# Shaping a minibinder against a YtkA-like domain

The target is a YtkA-like domain-containing protein from Gemmataceae: MSRVLWSILSIAAIALTGCGSGPKLHPLSGKVLFNDAPVAPKDGEIAFVEFTADKGAGNTSAHLPRGTIGPDGTYTVSTNNQPGIEAGAWTVRVVYNKPDEAGLKKSAYAPPLSLIAAKYSDFGASGFKVTAGPDAPKAPDFKVSSK

The starting design is a 65-residue minibinder: MYEELKKIIAEKFKTKSERRALNSELFERMMQLIKKGKEEGMTPEEKKEFKLILMIFEILKDLNQ

The two are predicted to dock like this:
Amino acid sequence: MSRVLWSILSIAAIALTGCGSGPKLHPLSGKVLFNDAPVAPKDGEIAFVEFTADKGAGNTSAHLPRGTIGPDGTYTVSTNNQPGIEAGAWTVRVVYNKPDEAGLKKSAYAPPLSLIAAKYSDFGASGFKVTAGPDAPKAPDFKVSSK
Amino acid sequence: MYEELKKIIAEKFKTKSERRALNSELFERMMQLIKKGKEEGMTPEEKKEFKLILMIFEILKDLNQ
Repeated sequence: MSRVLWSILSIAAIALTGCGSGPKLHPLSGKVLFNDAPVAPKDGEIAFVEFTADKGAGNTSAHLPRGTIGPDGTYTVSTNNQPGIEAGAWTVRVVYNKPDEAGLKKSAYAPPLSLIAAKYSDFGASGFKVTAGPDAPKAPDFKVSSK
Repeated sequence: MYEELKKIIAEKFKTKSERRALNSELFERMMQLIKKGKEEGMTPEEKKEFKLILMIFEILKDLNQ
């Protein structure tokens, strides 16, 4: 489940029992550059990195770890709201978008406007990969642009 | 459940900017669920999540009027 889902479920079902132990998670943090400068989301914008298992490299995880990109362009990865990421190979995508204010006047479902080229937000096209584990707490910089 | 969730969202996401960011996050999740649903079918849990996301979109519209 995504971080957004866990946030919504916590709001709606606050009386649920706590979770037991999860998989072994390792620290992972990094930085994202937009046009060679740190991503710095403005109010109302969202920016995050998201990970999916690289099944071709043997990672069988069904989780989608995520790191929210802060105002200095850095992120720290969490899995199901717990710090860290399972060891293994991961394919990465970057999301960086702003609200479509004109579209939102017409429909609550108006897509947000991407500030980066669509390939960077597609796991299959981004070209971003990382191997996580106890010896790899810092990801390489991910560089994105509008083109 | 709508009115209680509306109260919670109004308390947690007080500014227009916070509500816009929530909308964008939910849109990203909704597209994930649609893609997964097309490729593998949705689980009952995913269907409940999808319905909840649609309700929150309506709540956000209601709060911005």

The site on the target combines strands and loops. The strands present hydrophobic I46, F48 and V95 alongside charged E50, R66 and R93. One loop supplies D43, G44 and E45. Another stretch runs from P99 through a short helix, with E101 and L104, into a loop bearing A108, Y109, A110, P111 and P112.

The binder's helix 2 lies across the site, from R20 against target L104 to E28 and Q32 on the strands. Its helix 3 meets target A108 and Y109. All structures and binding effects here come from computation rather than experiment. Each mutant is made from the current lead, the best design so far, and compared with it. Changes always refer to the binder.

## Along helix 2

The first mutant is Q32K+E49I+F57L, and the modelled interface deteriorates. In the starting design, Q32 hydrogen-bonds to target E50, F57 rests on target Y109, and E49 has no stable partner. The mutant cannot be placed reliably, so there are no new contacts to explain the result.

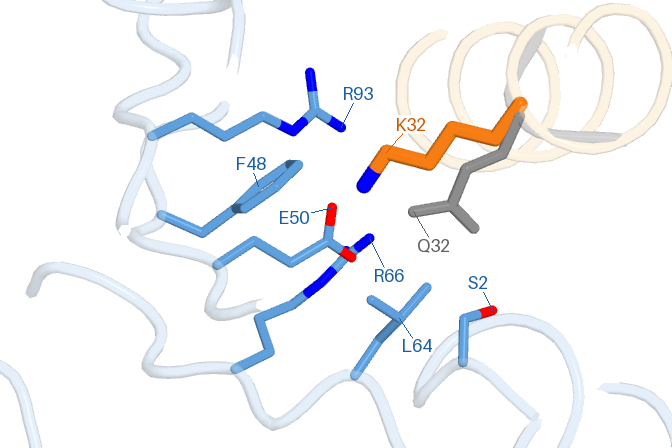
Q32K overlaid on the starting pose, with the old side chain gray, the new one orange, and target residues including E50, R66 and R93 blue. In every panel, a dashed line is a polar contact in that particular model; the text goes by what most predictions agree on, which may be fewer bonds.

With S24W alone, the modelled interface also deteriorates. The small serine sits against target I46 and P112. Tryptophan may be too bulky for that space, although the mutant's position on the target is uncertain.

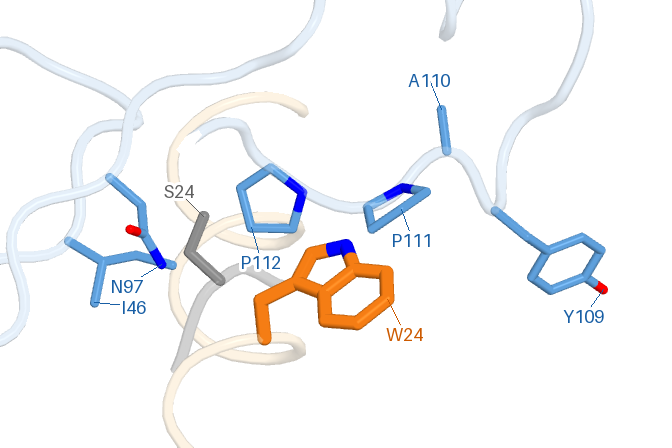
S24W with target I46, N97, P111 and P112.

R20Y improves the modelled interface greatly. Arginine lies against target P99, E101 and L104 and forms a salt bridge with E101. Tyrosine keeps those neighbors without the bridge. Binder K16 also loses its salt bridge to E101, and N23 its hydrogen bond to the target's A108 backbone, while helix 3 gains packing against target S107, A108 and Y109. A rigid ring plausibly suits the proline and leucine surface better than a flexible, charged chain. This mutant becomes the current lead.

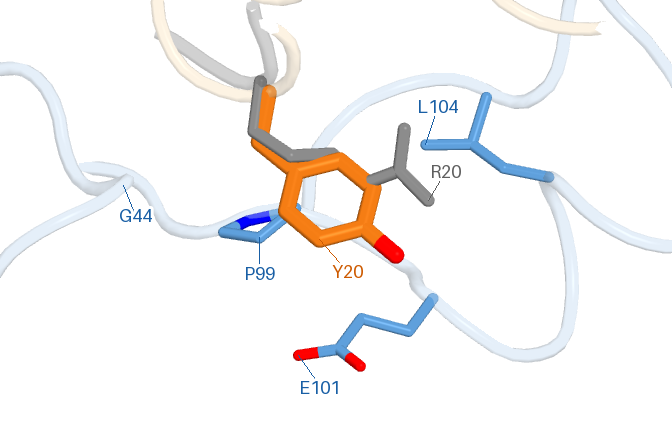
R20Y with target P99, E101 and L104.

Under L26H+Q32R+E45N, the modelled interface deteriorates. Q32 only grazes target E50 and L64 in the current lead. Arginine forms a salt bridge with the former and packs against the latter, but brings its positive charge close to target R66 and R93, which may cancel the benefit. H26 picks up target I8, and binder position 45 still has no steady contact.

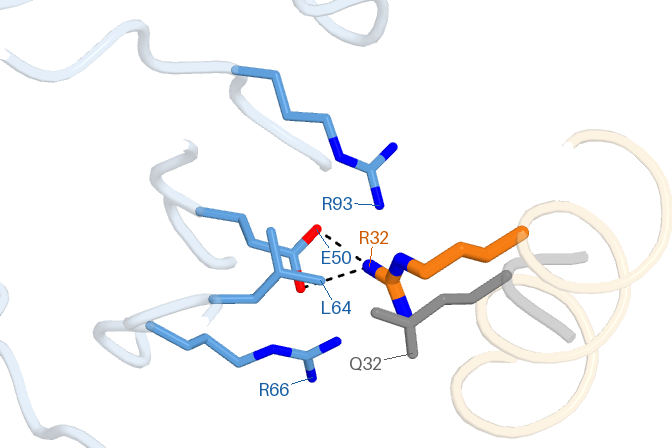
Q32R among target E50, L64, R66 and R93.

## Helix 3 and the Y109 loop

The modelled interface deteriorates with L22F+E45D+F57H+E58S. H57 keeps phenylalanine's contacts with target A108 and Y109 and adds a hydrogen bond to the A108 backbone. S58 still bonds to Y109 but no longer packs against it. Position 22 loses target I8, and D45 stays unengaged. The binder shifts, gaining hydrogen bonds to target K105 and Y109, so extra hydrogen bonds do not guarantee a better prediction.

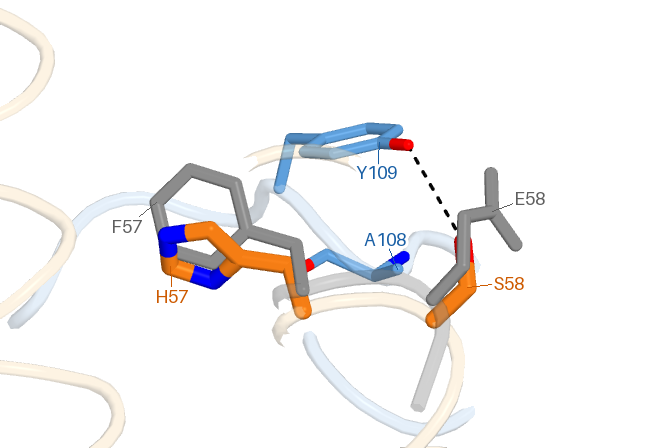
F57H and E58S beside target A108 and Y109.

L22F+E49Q+K61N likewise makes the modelled interface deteriorate. K61 lies along target S107 and A108, whereas the shorter asparagine gives up S107 and bonds to the A108 backbone. As the binder moves, N23 regains its bond to that backbone and E58 stops packing against target Y109. F22 adds target L5 to its I8 contact, and Q49 brushes target A15. The lost loop packing may outweigh these additions.

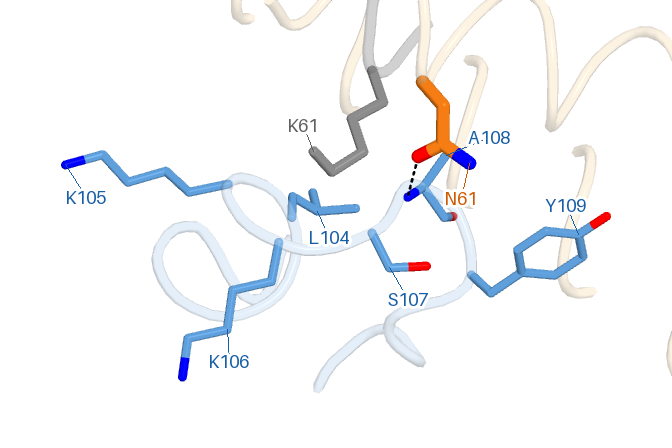
K61N beside the target stretch from L104 to Y109.

## The proline surfaces and the strands

For Y20F+F27L+E45S+E49R, the modelled interface deteriorates sharply. In the current lead, Y20 covers target P99, E101 and L104, and F27 covers target P111 and P112, while neither replaced glutamate has a steady partner. Altering both rings may be the cause, but no dependable placement emerges to show it.

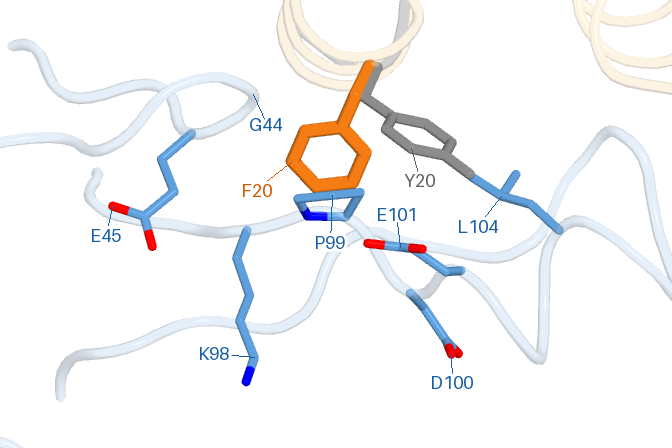
Y20F overlaid on the current lead's pose, near target P99, E101 and L104.

Y20F+R29Y+E45R+E58D also brings a large deterioration of the modelled interface. F20 touches the same target residues as tyrosine, and binder positions 29 and 45 remain without stable contacts. The shorter D58 keeps the hydrogen bond to target Y109 but loses the packing. Either that loss or the missing tyrosine hydroxyl could matter, though the contacts hardly account for so large an effect.

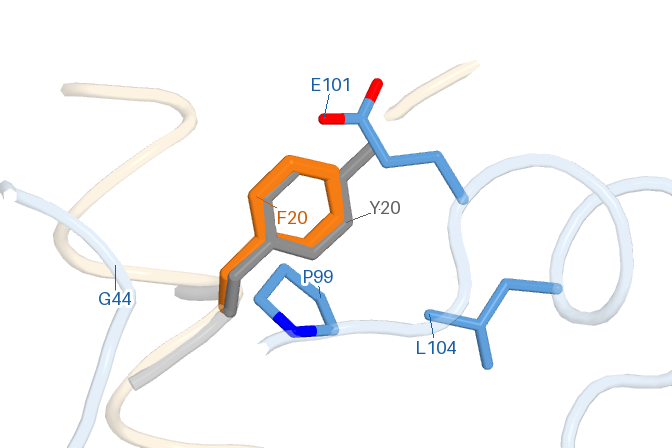
Y20F with target G44, P99, E101 and L104.

L22F+E28Q+Q32I+E49D leaves the modelled interface essentially unchanged. Q28 stays against target F48 and V95, exchanging the salt bridge to target R93 for a hydrogen bond. I32, like glutamine, only skims the surface. The binder shifts, with F22, D49 and K12 touching the target's hydrophobic N-terminal segment. The charge at position 28 may be dispensable if packing and a polar link survive, though the other changes could mask a cost. The current lead is retained.

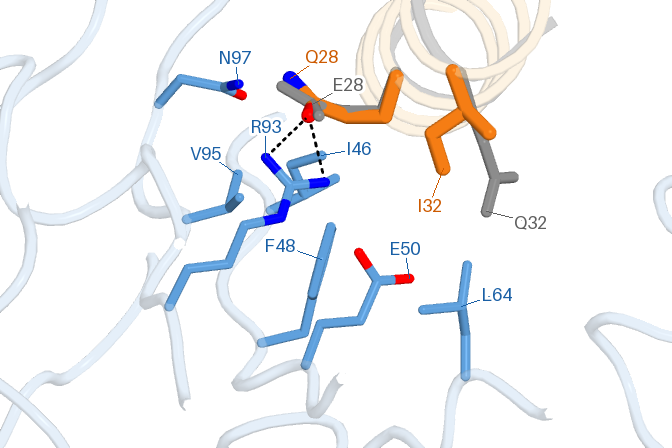
E28Q and Q32I with target F48, E50, L64, R93 and V95.

With F27M+F57L+E58Y, the modelled interface deteriorates markedly. M27 keeps target P111 and P112 and reaches Y109, but L57 loses target A108. Y58 makes only glancing contact where glutamate both bonded to and packed against Y109. The binder shifts, and a looser hold by helix 3 is one possible explanation.

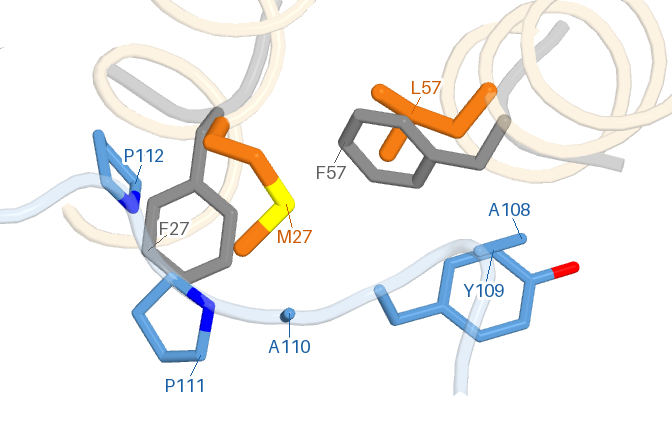
F27M and F57L along the target loop from A108 to P112.

Next is F27Y+E49W+F57W, for which the modelled interface again deteriorates greatly. Y27 retains the target's P111 and P112, W49 finds its A12 and A15, and W57 keeps its Y109 but loses A108. In the shifted complex, binder L54 and E58 no longer pack against Y109, and E25 loses its packing against target I46. Binder R29 pairs with target E50 but approaches the like charge of R66. The added bulk may displace the helices.

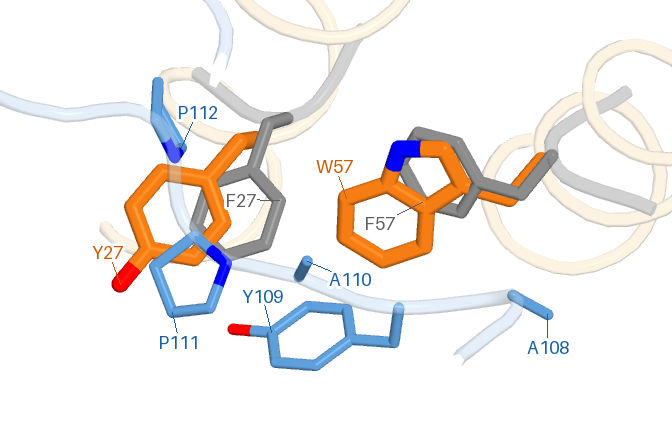
F27Y and F57W with target A108, Y109, P111 and P112.

## Around target G44 and I46

The modelled interface deteriorates severely with S24H+E28L+E58Y. H24 keeps serine's neighbors, reaches target F48 and hydrogen-bonds to target N97. However, L28 loses target V95 and the R93 salt bridge, and Y58 trades target Y109 for A108. The binder moves, and its Y20 leaves target E101 and L104 while gaining I46. A larger residue at position 24 may win local contacts at the expense of the wider fit.

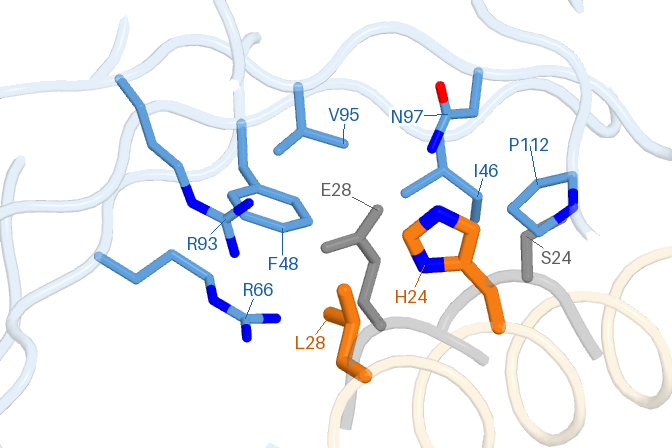
S24H and E28L with target I46, F48, R93, V95 and N97.

S24N on its own makes the modelled interface deteriorate sharply. Asparagine still touches target I46 and P112 and adds a hydrogen bond to the target's G44 backbone, but binder A21 loses its contact with G44. Because this change is isolated, it suggests that even a modest enlargement at position 24 disturbs the seating of helix 2.

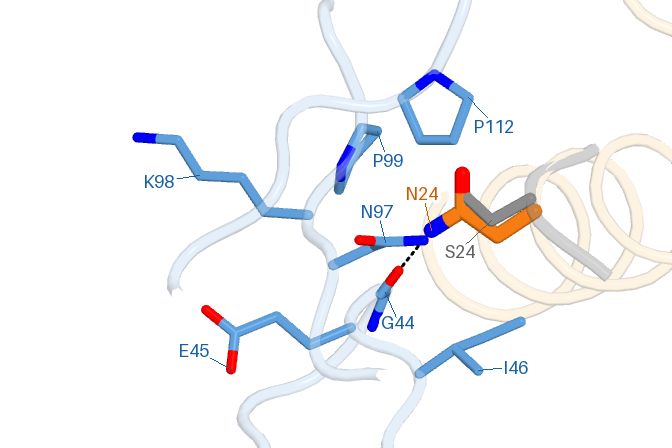
S24N with target G44, I46, N97 and P112.

After S17T+A21Q+L22V+F57V, the modelled interface deteriorates greatly. The original residues contact target D43, G44, I8 and the A108–Y109 pair, respectively. The mutant has no trustworthy bound arrangement, leaving the cause unresolved.

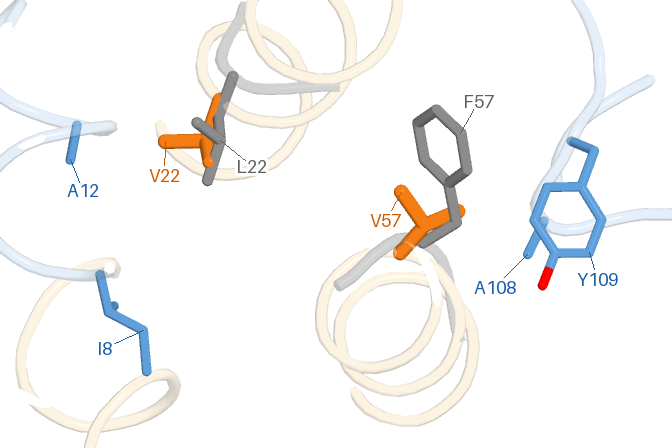
F57V and L22V with target I8, A12, A108 and Y109.

With S17G+A21K+E25L+F27W, the modelled interface improves. L25 gives up glutamate's salt bridge to target R66 but covers F48 as well as I46. W27 extends from target P111 and P112 onto Y109 and A110. K21 adds target I46 to the G44 contact, Y20 also reaches G44, and G17 only brushes target D43 and G44. Broader nonpolar coverage is a reasonable explanation, though no single change can take the credit. All four are carried into the current lead.

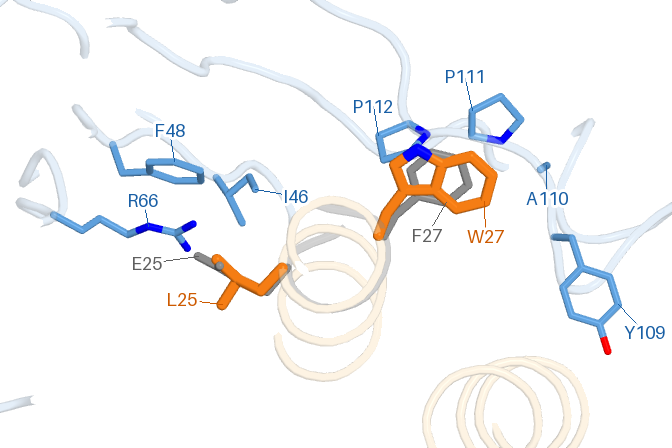
F27W and E25L with target I46, F48, R66 and Y109 through P112.

S24N returns on this new background, and the modelled interface deteriorates steeply. Asparagine keeps target I46 and P112, this time without a new hydrogen bond. The binder shifts, separating Y20 from target G44 and Q32 from target L64. The same outcome on both backgrounds supports the idea of a tight space at position 24.

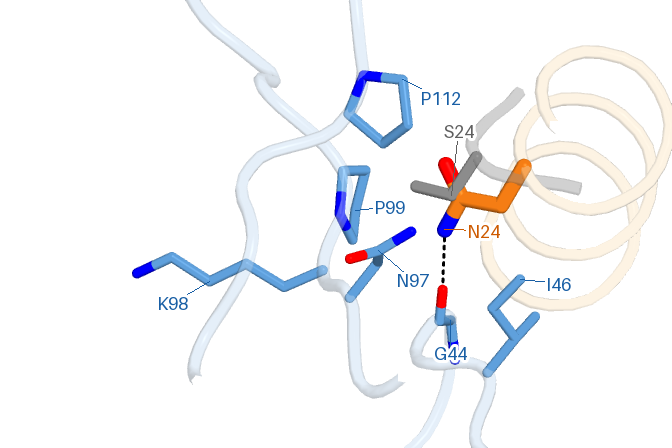
S24N with target G44, I46, P99 and P112.

## The backbone at target A108 and A110

N23H+L54M+F57M improves the modelled interface. N23 hardly reaches target L104, A108 and A110, whereas histidine packs against L104 and hydrogen-bonds to the backbone of both alanines. The methionines preserve the earlier contacts, M54 with target Y109 and M57 with A108 and Y109. Elsewhere, Q32 bonds to target E50 and leaves L64, E58 gains target A108, and W27 loses target A110. Histidine bridging the target's helix and loop is the most visible gain, but the flexible methionines may contribute too. The current lead takes on all three changes.

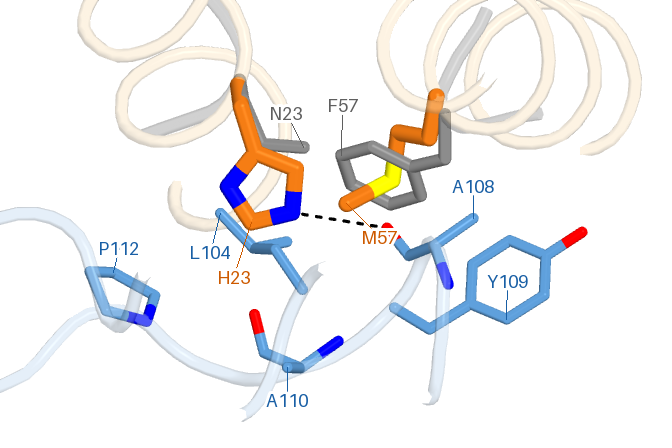
N23H and F57M with target L104, A108, Y109 and A110.

For K21Q+H23R+L25I, the modelled interface deteriorates heavily. R23 reproduces histidine's contacts. K21, which by now lies along target G44, E45 and I46, gives way to a glutamine that packs only against G44 and bonds to the E45 backbone. I25 keeps target I46 but loses F48, perhaps because isoleucine branches closer to the backbone. Binder S24 also loses target P112, and Q32 its bond to target E50. Thinner packing along helix 2 may underlie the result.

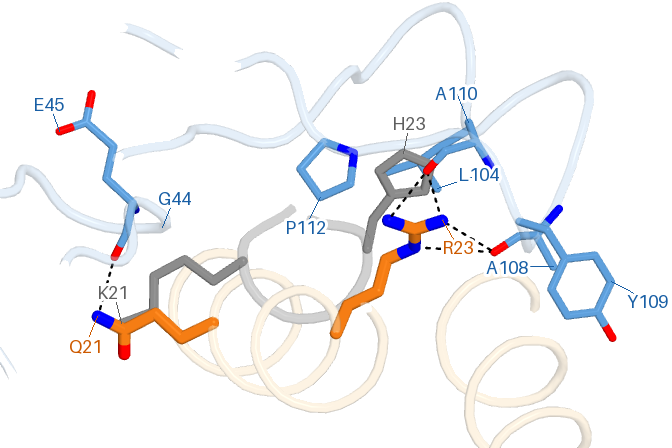
H23R and K21Q with target G44, E45, L104, A108 and A110.

## The whole interface

The best design carries S17G+R20Y+A21K+N23H+E25L+F27W+L54M+F57M. Its modelled interface is greatly improved over the start and is predicted with confidence.

Its sequence is: MYEELKKIIAEKFKTKGERYKLHSLLWERMMQLIKKGKEEGMTPEEKKEFKLIMMIMEILKDLNQ

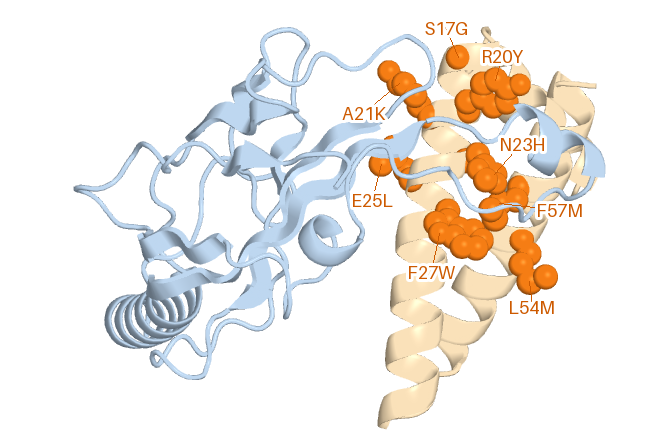
The final complex, with the target pale blue, the binder pale orange, and side chains that differ from the start as orange spheres.

The predictions favor a closely seated helix 2. Tyrosine at binder position 20, against target P99, E101 and L104, is the only gain traced to a single change, and small serine at 24, against target I46 and P112, outperforms every larger replacement tried. With support from combined changes only, they also favor lysine at 21 along target G44 to I46, histidine at 23 bonding to the loop backbone, leucine at 25 over target I46 and F48, and tryptophan at 27 on target P111 and P112.

Position 28 appears to suit a side chain that packs against target F48 and V95 while offering R93 a polar partner. On helix 3, the favored arrangement surrounds target S107 to Y109 with methionines at 54 and 57, glutamate at 58 and lysine at 61.

Above all, the predictions argue against enlarging position 24. More tentatively, they disfavor removing the hydroxyl at 20, shortening 58 or 61, and placing a positive charge at 32 near the target's arginines. A new hydrogen bond or salt bridge is generally a poor trade in these models when it costs existing packing.